User: The target is a DUF4440 domain-containing protein from bdelloid rotifers, and the binder is a nanobody. Where do they meet?

Target sequence: MSFDIVDKLNREFERGYNNGQVKEAVTTYASDGRLFANDKQVYEGLSQIEKYYTNARAAGNPKVELRTGQVIPCGSDYLVEISQYKINTDGGNYVVVWKKDGGQWKKIIDIFN

Starting nanobody: EVQLVESGGGLVQPGGSLRLSCAASGFTFSRYFMSWVRQAPGKGLEWIGVIDSNGNAAYNPSLKSLVTISRDNSKNTLYLQMNSLRAEDTATYYCARLGFYSDSWYEPGMVIWGQGTTVTVSS

Backbone model:
């Protein structure tokens, strides 16, 4: 089921991030993925996204919680996720677009703000 | 009585341009992420793009060069500009309300769909 696929991948991101293994967490993103962060900047590609999350941890955000909400199939190759996150004392909604490429689901767009 | 009403569809020739509108009512439009999705006859849904509450948009890579999503929060209206239209762009186009920012643990709002507006690209 699409919900279970996304929820499992969200657990993988949490595990990597929460254990200080940012590079592992970022593998849930596609190599051309884009992160639209709450600082109004767009982080493109794994290197920039990894730097964003490394800086977030350094700024006092060592744990994240992702609560998978809704997952909407869009054709066979895309899933649109609408979910909630909590990081330290901050939280909110996010939208992620997942693309299936080579049998794997990867985040191509991640928007939280 | 949340409502999304698409308009602007119709018959257009290949190579042409078209701007679709989605009028929103019954909710605080400026707080919601919005999306455009389309469905060609006999096909599944195809996601076009998403736009956050501040107007930053991201697109399906296969459509990125052909479409632009924008919003006018003062008019509670979402827009889809389409250029260089092709026969395969013939579809019903839907706007959708996705989610909103919350400063507490809160379920995202239910996804709300418009009724759709039909675009036919034919010579």
């Amino acid at each position: 089921m699409s919900f279970d696929i996304v929820d499992k991948l969200n657990r993988e991101f949490e595990r990597g991030y929460n254990n200080g293994q940012v590079k592992e967490a970022v593998t849930t993103y596609a190599s051309d993925g884009r992160l639209f962060a709450n600082d109004k900047q767009v982080y493109e590609g794994l290197s920039q996204i990894e730097k964003y999350y490394t800086n977030a941890r350094a700024a006092g955000n060592p744990k994240v919680e992702l609560r998978t909400g809704q997952v909407i199939p869009c054709g066979s190759d895309y899933l649109v996720e609408i979910s909630q996150y909590k990081i330290n004392t901050d939280g909110g909604n996010y939208v992620v677009v997942w693309k299936k490429d080579g049998g794997q689901w990867k985040k191509i767009i991640d928007i939280f703000n | 009585e949340v409502q999304l009403v698409e308009s602007g569809g119709g018959l257009v020739q290949p190579g042409g341009s078209l701007r679709l509108s989605c009028a929103a009512s019954g909710f605080t439009f400026s707080r919601y992420f919005m999306s455009w999705v389309r469905q060609a006859p006999g096909k599944g849904l195809e996601w076009i793009g998403v736009i956050d509450s501040n107007g930053n948009a991201a697109y399906n890579p296969s459509l990125k060069s052909l479409v632009t999503i924008s919003r006018d929060n003062s008019k509670n209206t979402l827009y889809l500009q389409m250029n260089s239209l092709r026969a395969e762009d013939t579809a019903t186009y839907y706007c959708a309300r996705l989610g909103f920012y919350s400063d507490s643990w809160y379920e995202p709002g239910m996804v709300i769909w418009g009724q759709g507006t039909t675009v036919t690209v034919s010579s």

Advisor: The site lies mostly on the target's beta strands, where hydrophobic I72, V80, I82, V95, V97, I109 and I111 are bordered by polar residues such as R67, Q84 and N93. The nanobody uses all three CDR loops and part of its framework. Every structure and outcome here is computed, with no experimental confirmation. Numbering is sequential along each chain, without an antibody scheme.

User: In the binder's CDR3, L98 rests against target I82 and V95. What does L98Y do?

Advisor: It comes out behind the starting design in the prediction. No reliable pose emerges, so the new contacts are unknown. The larger ring may be hard to accommodate in these surroundings.

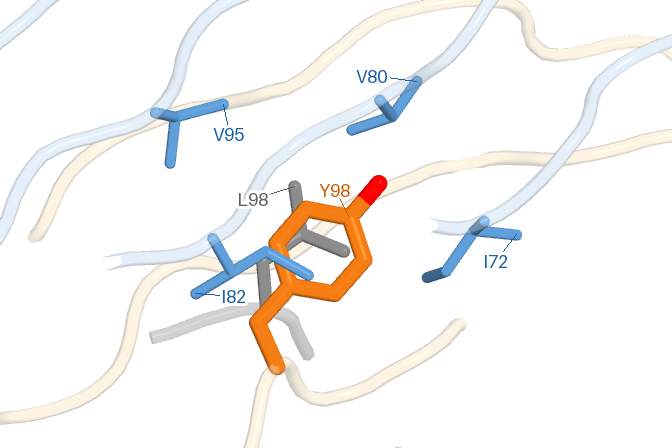
L98Y near target I82 and V95, with the old side chain gray, the new one orange and target residues blue. Only one of the repeated predictions is pictured each time, with dashes for its possible hydrogen bonds; a bond that most other predictions lack is treated as absent in the text.

User: What about L98F, F100T, S102H and W105Y together in CDR3? Besides the L98 contacts, F100 has a backbone hydrogen bond to target N93, S102 has no stable partner, and W105 lies against target E65, R67 and K86.

Advisor: The combination is expected to hurt relative to the start. Its placement on the target is uncertain, and no single replacement can be blamed.

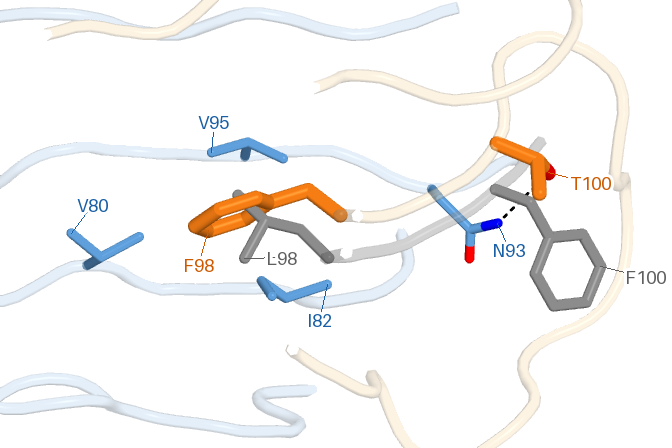
L98F and F100T with target V80, I82, N93 and V95.

User: And W105F alone, changing the ring beside target E65, R67 and K86?

Advisor: This design falls behind the start in the prediction, without a dependable pose. Tryptophan's broad ring may cover those long side chains better in this version of the loop.

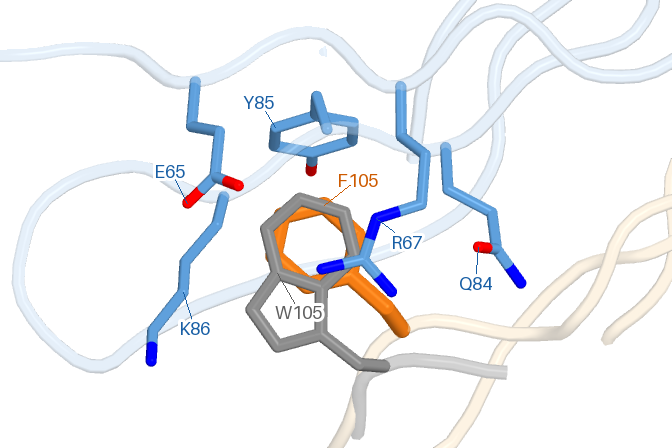
W105F beside target E65, R67 and K86.

User: Another design combines Y59Q in CDR2 with L98Y, D103S and P108D in CDR3. Y59 grazes target I109, L98 meets I82 and V95, D103 has no lasting contact, and P108 brushes Q70 and I82. How does it fare?

Advisor: It comes out about level in the prediction, so the start remains the running best. Y98 keeps the contacts with target I82 and V95, while the other new residues find no stable partners. Binder N56 gains packing against target F36, and binder K64 is no longer near the similarly charged target R34. The accompanying replacements apparently offset the cost of Y98.

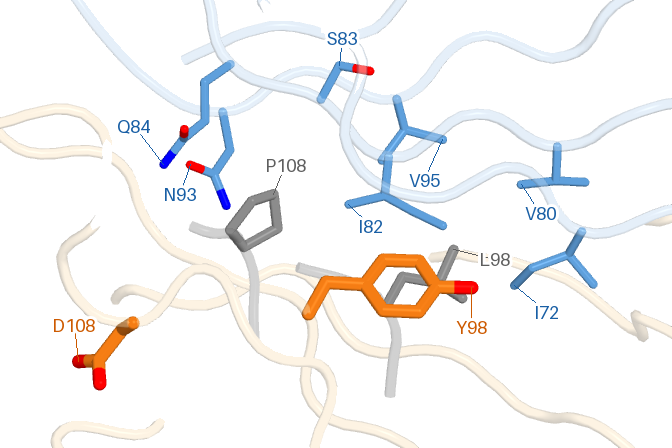
L98Y and P108D with target I82, Q84, N93 and V95.

User: Binder D103 has no regular partner on the target. What happens with D103G?

Advisor: It is expected to hurt the starting design. The complex cannot be modelled with confidence, and the contacts don't explain the loss.

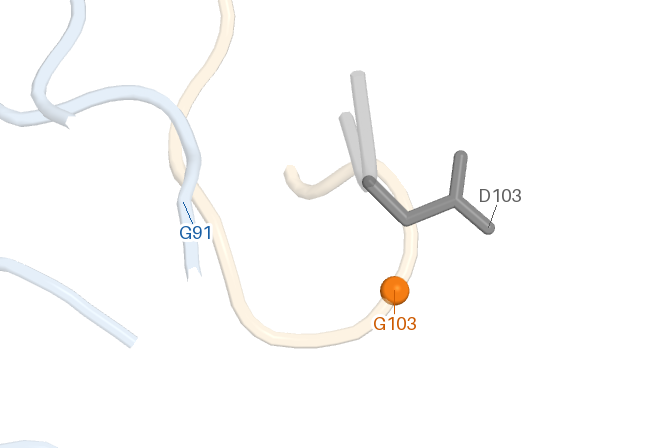
D103G laid onto the earlier design's pose, near target G91.

User: V111 in CDR3 sits against target I72. How does V111G compare?

Advisor: The prediction puts it behind the start, with no settled pose. Glycine removes the side chain and loosens the backbone, either of which could weaken this hydrophobic contact.

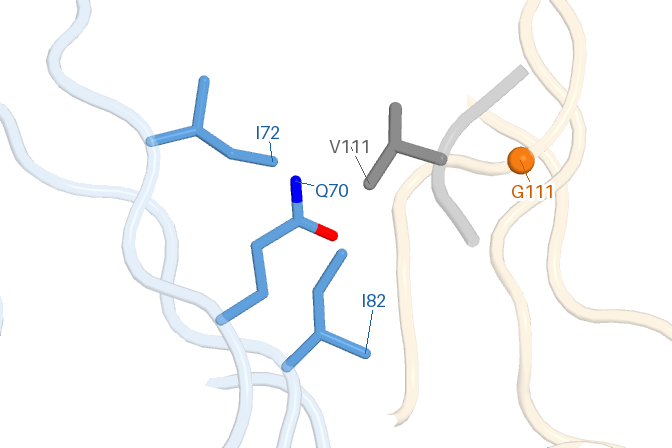
V111G with target Q70, I72 and I82.

User: What about L98K, at the position facing target I82 and V95?

Advisor: That comes out far behind the start in the prediction. There is no trustworthy pose to inspect, but burying a charge against hydrophobic side chains is probably costly.

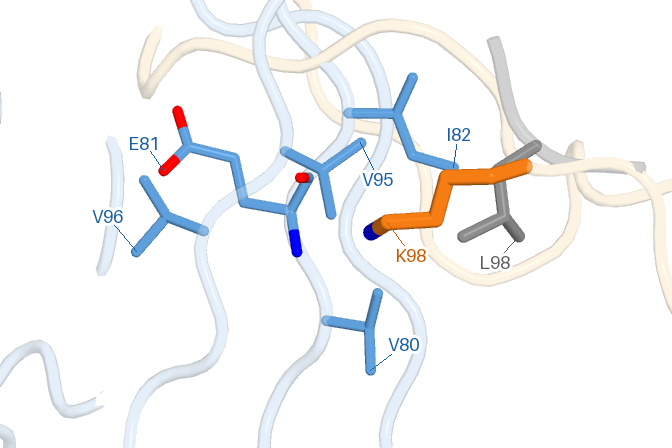
L98K laid onto the earlier design's pose, near target V80, I82 and V95.

User: Suppose D52N and N56Q in CDR2 join L98Y and W105F. D52 touches target I111 and hydrogen bonds to N113, while N56 skims F36. L98 meets target I82 and V95, and W105 meets E65, R67 and K86.

Advisor: This design comes out ahead in the prediction and becomes the running best, carrying all four replacements forward. N52 stays against target I111 without the hydrogen bond, Q56 packs against F36, and Y98 covers I82 and V95. Binder F105 has no stable contact, and binder F33 loses target I111.

Glutamine's longer reach or the removal of a charge beside I111 may help, but neither is isolated. L98Y and W105F each fall behind alone, so their single outcomes are a poor guide to this combination.

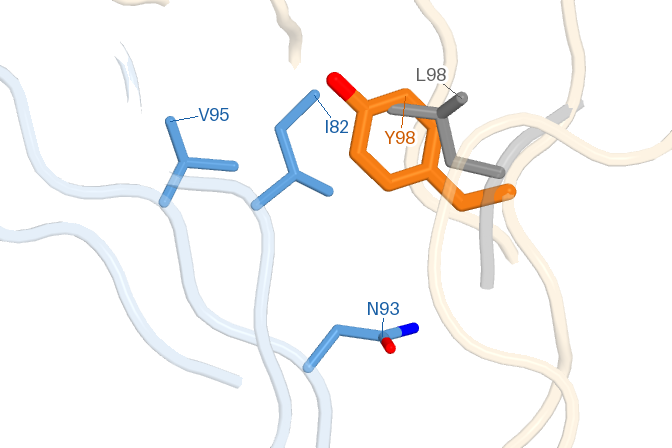
L98Y near target I82, N93 and V95, with the old binder laid onto the new pose.

User: In CDR1, F33 now contacts target N93, V95, F112 and N113. What does F33H do?

Advisor: It is expected to hurt greatly compared with the running best, and it leaves the pose unresolved. The smaller, more polar histidine probably suits this partly hydrophobic patch less well.

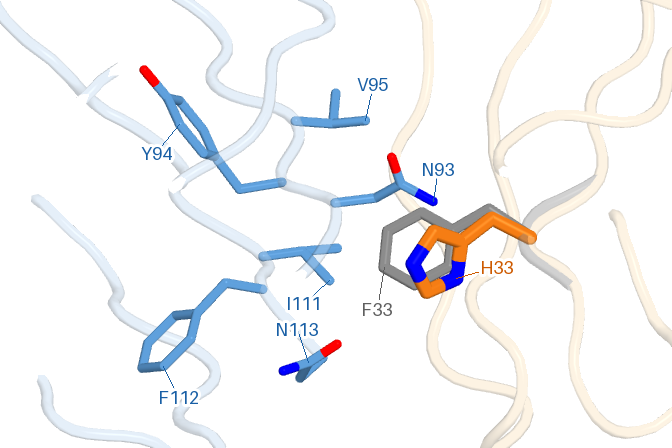
F33H laid onto the earlier design's pose, among target N93, V95, F112 and N113.

User: Consider G99E, Y101V, Y106F and G109Q in CDR3. G99 has a backbone hydrogen bond to target N93, Y101 lies on Q84, G91 and G92, Y106 meets R67 and Q84, and G109 brushes Q70 and I82.

Advisor: Together they land far behind the running best in the prediction, with no credible pose. Replacing glycines may restrict the loop's shape, and valine offers less surface than tyrosine, but these effects cannot be separated.

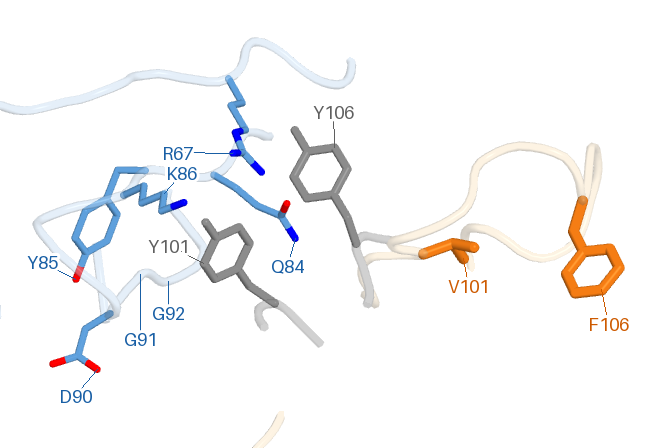
Y106F and Y101V laid onto the earlier design's pose, near target R67, Q84, G91 and G92.

User: V50 in CDR2 touches target V95. How does V50I fare?

Advisor: The prediction places it far behind the running best. Its binding position is unclear. Isoleucine adds just one carbon, which suggests that space here is tight.

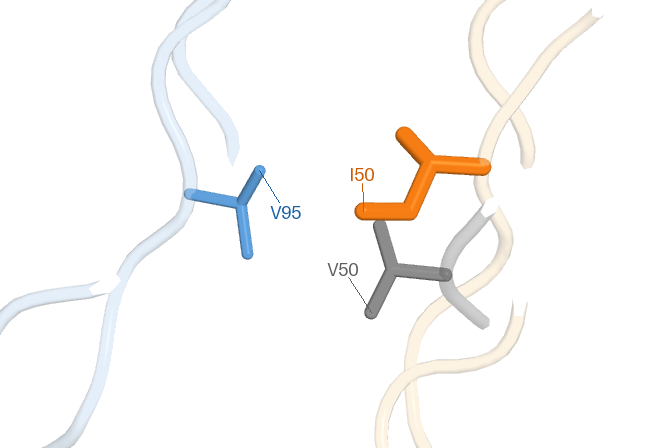
V50I beside target V95.

User: Binder Y98 lies against target I82 and V95. What about Y98I?

Advisor: It is expected to hurt a great deal, and no reliable arrangement appears. Hydrophobicity alone seems insufficient: isoleucine branches near the backbone and may fill this space poorly compared with leucine or tyrosine.

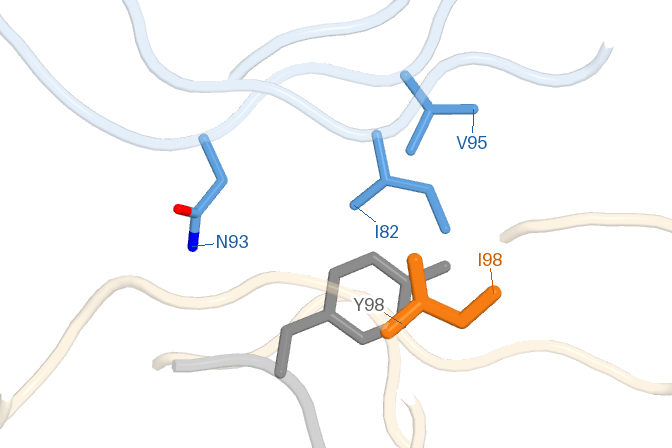
Y98I with target I82, N93 and V95.

User: How about F33Y, V50T, Y106R and P108S? F33 contacts target N93, V95, F112 and N113, V50 meets V95, Y106 meets R67 and Q84, and P108 only grazes G69 and Q84.

Advisor: This set comes out far behind the running best in the prediction. Y33 hydrogen bonds to the backbone of target N93 and N113 and packs against N93, Y94 and V95. T50 still touches target V95, while R106 and S108 have no lasting contacts. Lost CDR3 packing or a polar group against V95 may outweigh the new hydrogen bonds.

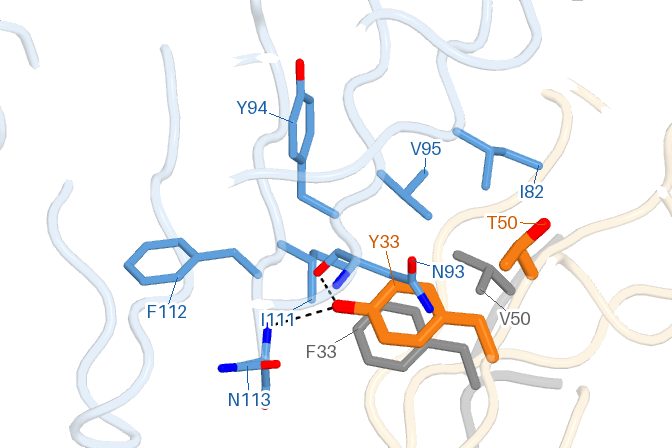
F33Y and V50T with target N93, Y94, V95 and N113.

User: In the running best, D103 lightly touches target K86 and T89. What does D103G do here?

Advisor: Here it is expected to help, and it joins the running best. G103 itself only brushes target K86, but binder F105 now settles against target E65, R67 and Q84, while binder Y106 loses Q84. Glycine may let the loop rearrange. The same replacement falls behind in the starting design, so that freedom seems useful only with suitable neighbours.

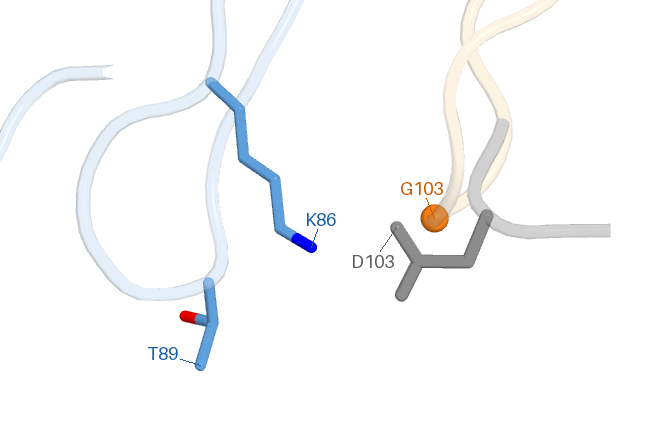
D103G near target K86 and T89.

User: Binder F105 now lies against target E65, R67, Q84, Y85 and K86. What happens with F105Y?

Advisor: It comes out behind the running best in the prediction. Y105 holds no stable contact. The framework changes too: W47 loses target V95, N60 loses C74, and P61 trades V97 for I108. The added hydroxyl may not fit where the phenylalanine ring sits.

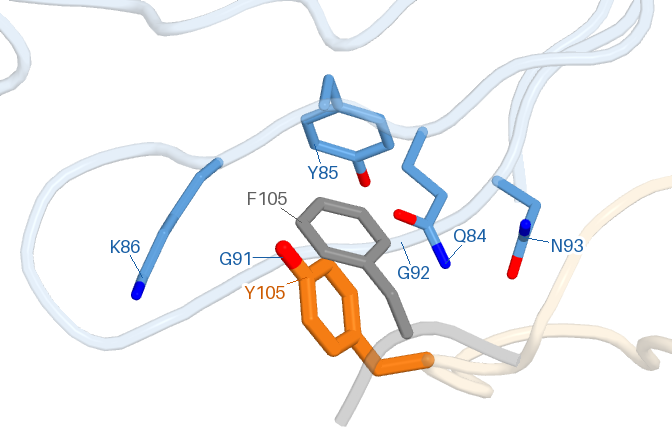
F105Y near target Q84, Y85 and K86, with the old binder laid onto the new pose.

User: And F33H on this running best, where F33 meets target N93, F112 and N113?

Advisor: Again it is expected to hurt badly, with no convincing pose. The same outcome in two backgrounds suggests that the preference for phenylalanine over histidine survives changes in CDR3.

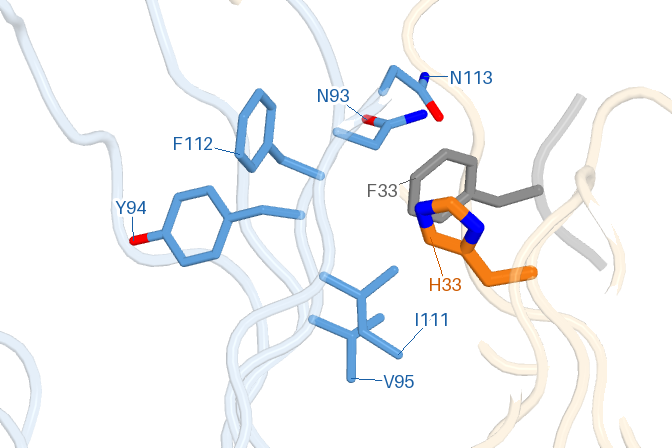
F33H with target N93, V95, F112 and N113.

User: Take N52T and A57D in CDR2 with Y98D and Y101F in CDR3. N52 rests on target I111, which A57 just reaches. Y98 covers target I82 and V95, and Y101 lies over G91 and G92.

Advisor: The design ends up far behind the running best in the prediction, and the binder shifts position. T52 keeps target I111, D57 grazes F36, D98 retains only I82, and F101 skims N93 and N113. Binder A58 and P61 gain target F36 and I108 respectively, but binder F33 loses target N93, and binder W47 and V50 both lose target V95. A charge at position 98 is a plausible cause, as with L98K, though it is not isolated.

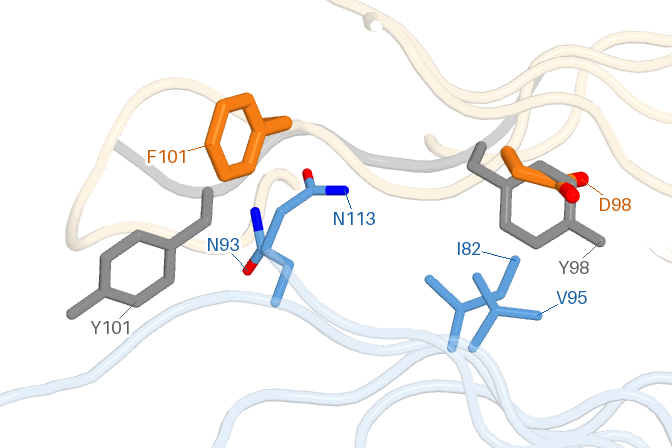
Y101F and Y98D near target I82, N93, V95 and N113, with the old binder laid onto the new pose.

User: F100 in CDR3 now makes only glancing contact with target Q84. What does F100D do?

Advisor: It comes out ahead in the prediction and becomes the running best. D100 forms a backbone hydrogen bond with target Q84. Exchanging a little-used hydrophobic ring for a small charged group may suit an exposed position and let the backbone approach more closely.

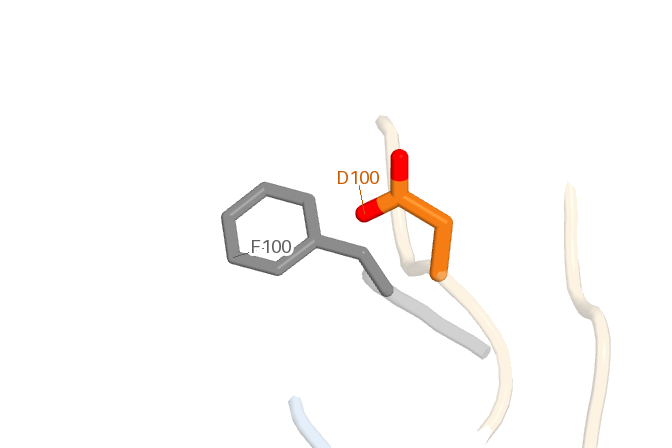
F100D, with no target residue close enough to be drawn.

User: Which design is best overall?

Advisor: The one carrying D52N, N56Q, L98Y, F100D, D103G and W105F. It comes out far ahead of the start in the prediction, with a confidently modelled interface.

Final nanobody: EVQLVESGGGLVQPGGSLRLSCAASGFTFSRYFMSWVRQAPGKGLEWIGVINSNGQAAYNPSLKSLVTISRDNSKNTLYLQMNSLRAEDTATYYCARYGDYSGSFYEPGMVIWGQGTTVTVSS

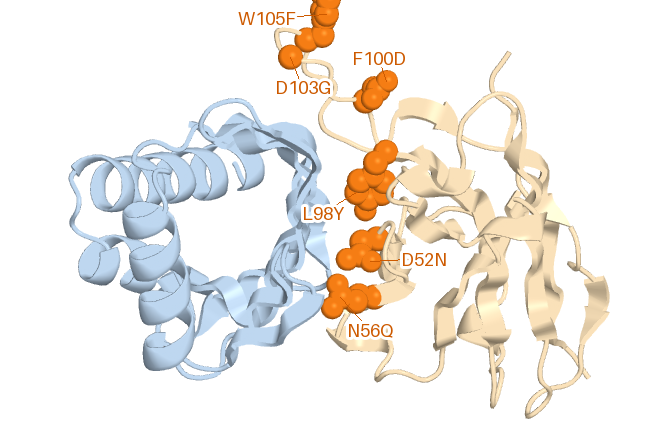
The whole final complex, with the target pale blue, the binder pale orange and side chains that differ from the start as orange spheres.

User: What does this target want from a binder?

Advisor: The predictions favor closely fitted, uncharged side chains over the hydrophobic strands. Binder Y98 covers target I82 and V95, V50 meets V95, and framework W47 spans I72, V80, V95 and V97. Nearby, they favor phenylalanine at binder position 33, against target N93, F112 and N113. The neutral amides of binder N52 and Q56 meet target I111 and F36, though their benefit appears only within a combination.

Along the polar border, the favored CDR3 makes backbone hydrogen bonds, from G99 to target N93, from D100 and E107 to Q84, and from M110 to Q70, while binder Y101 and P108 add packing. G103 is favored only in context. Phenylalanine is preferred to tyrosine at 105, although it is not among the final design's main contacts.

The predictions argue against a charge or isoleucine at binder position 98, histidine at 33, extra bulk at 50 and glycine at 111.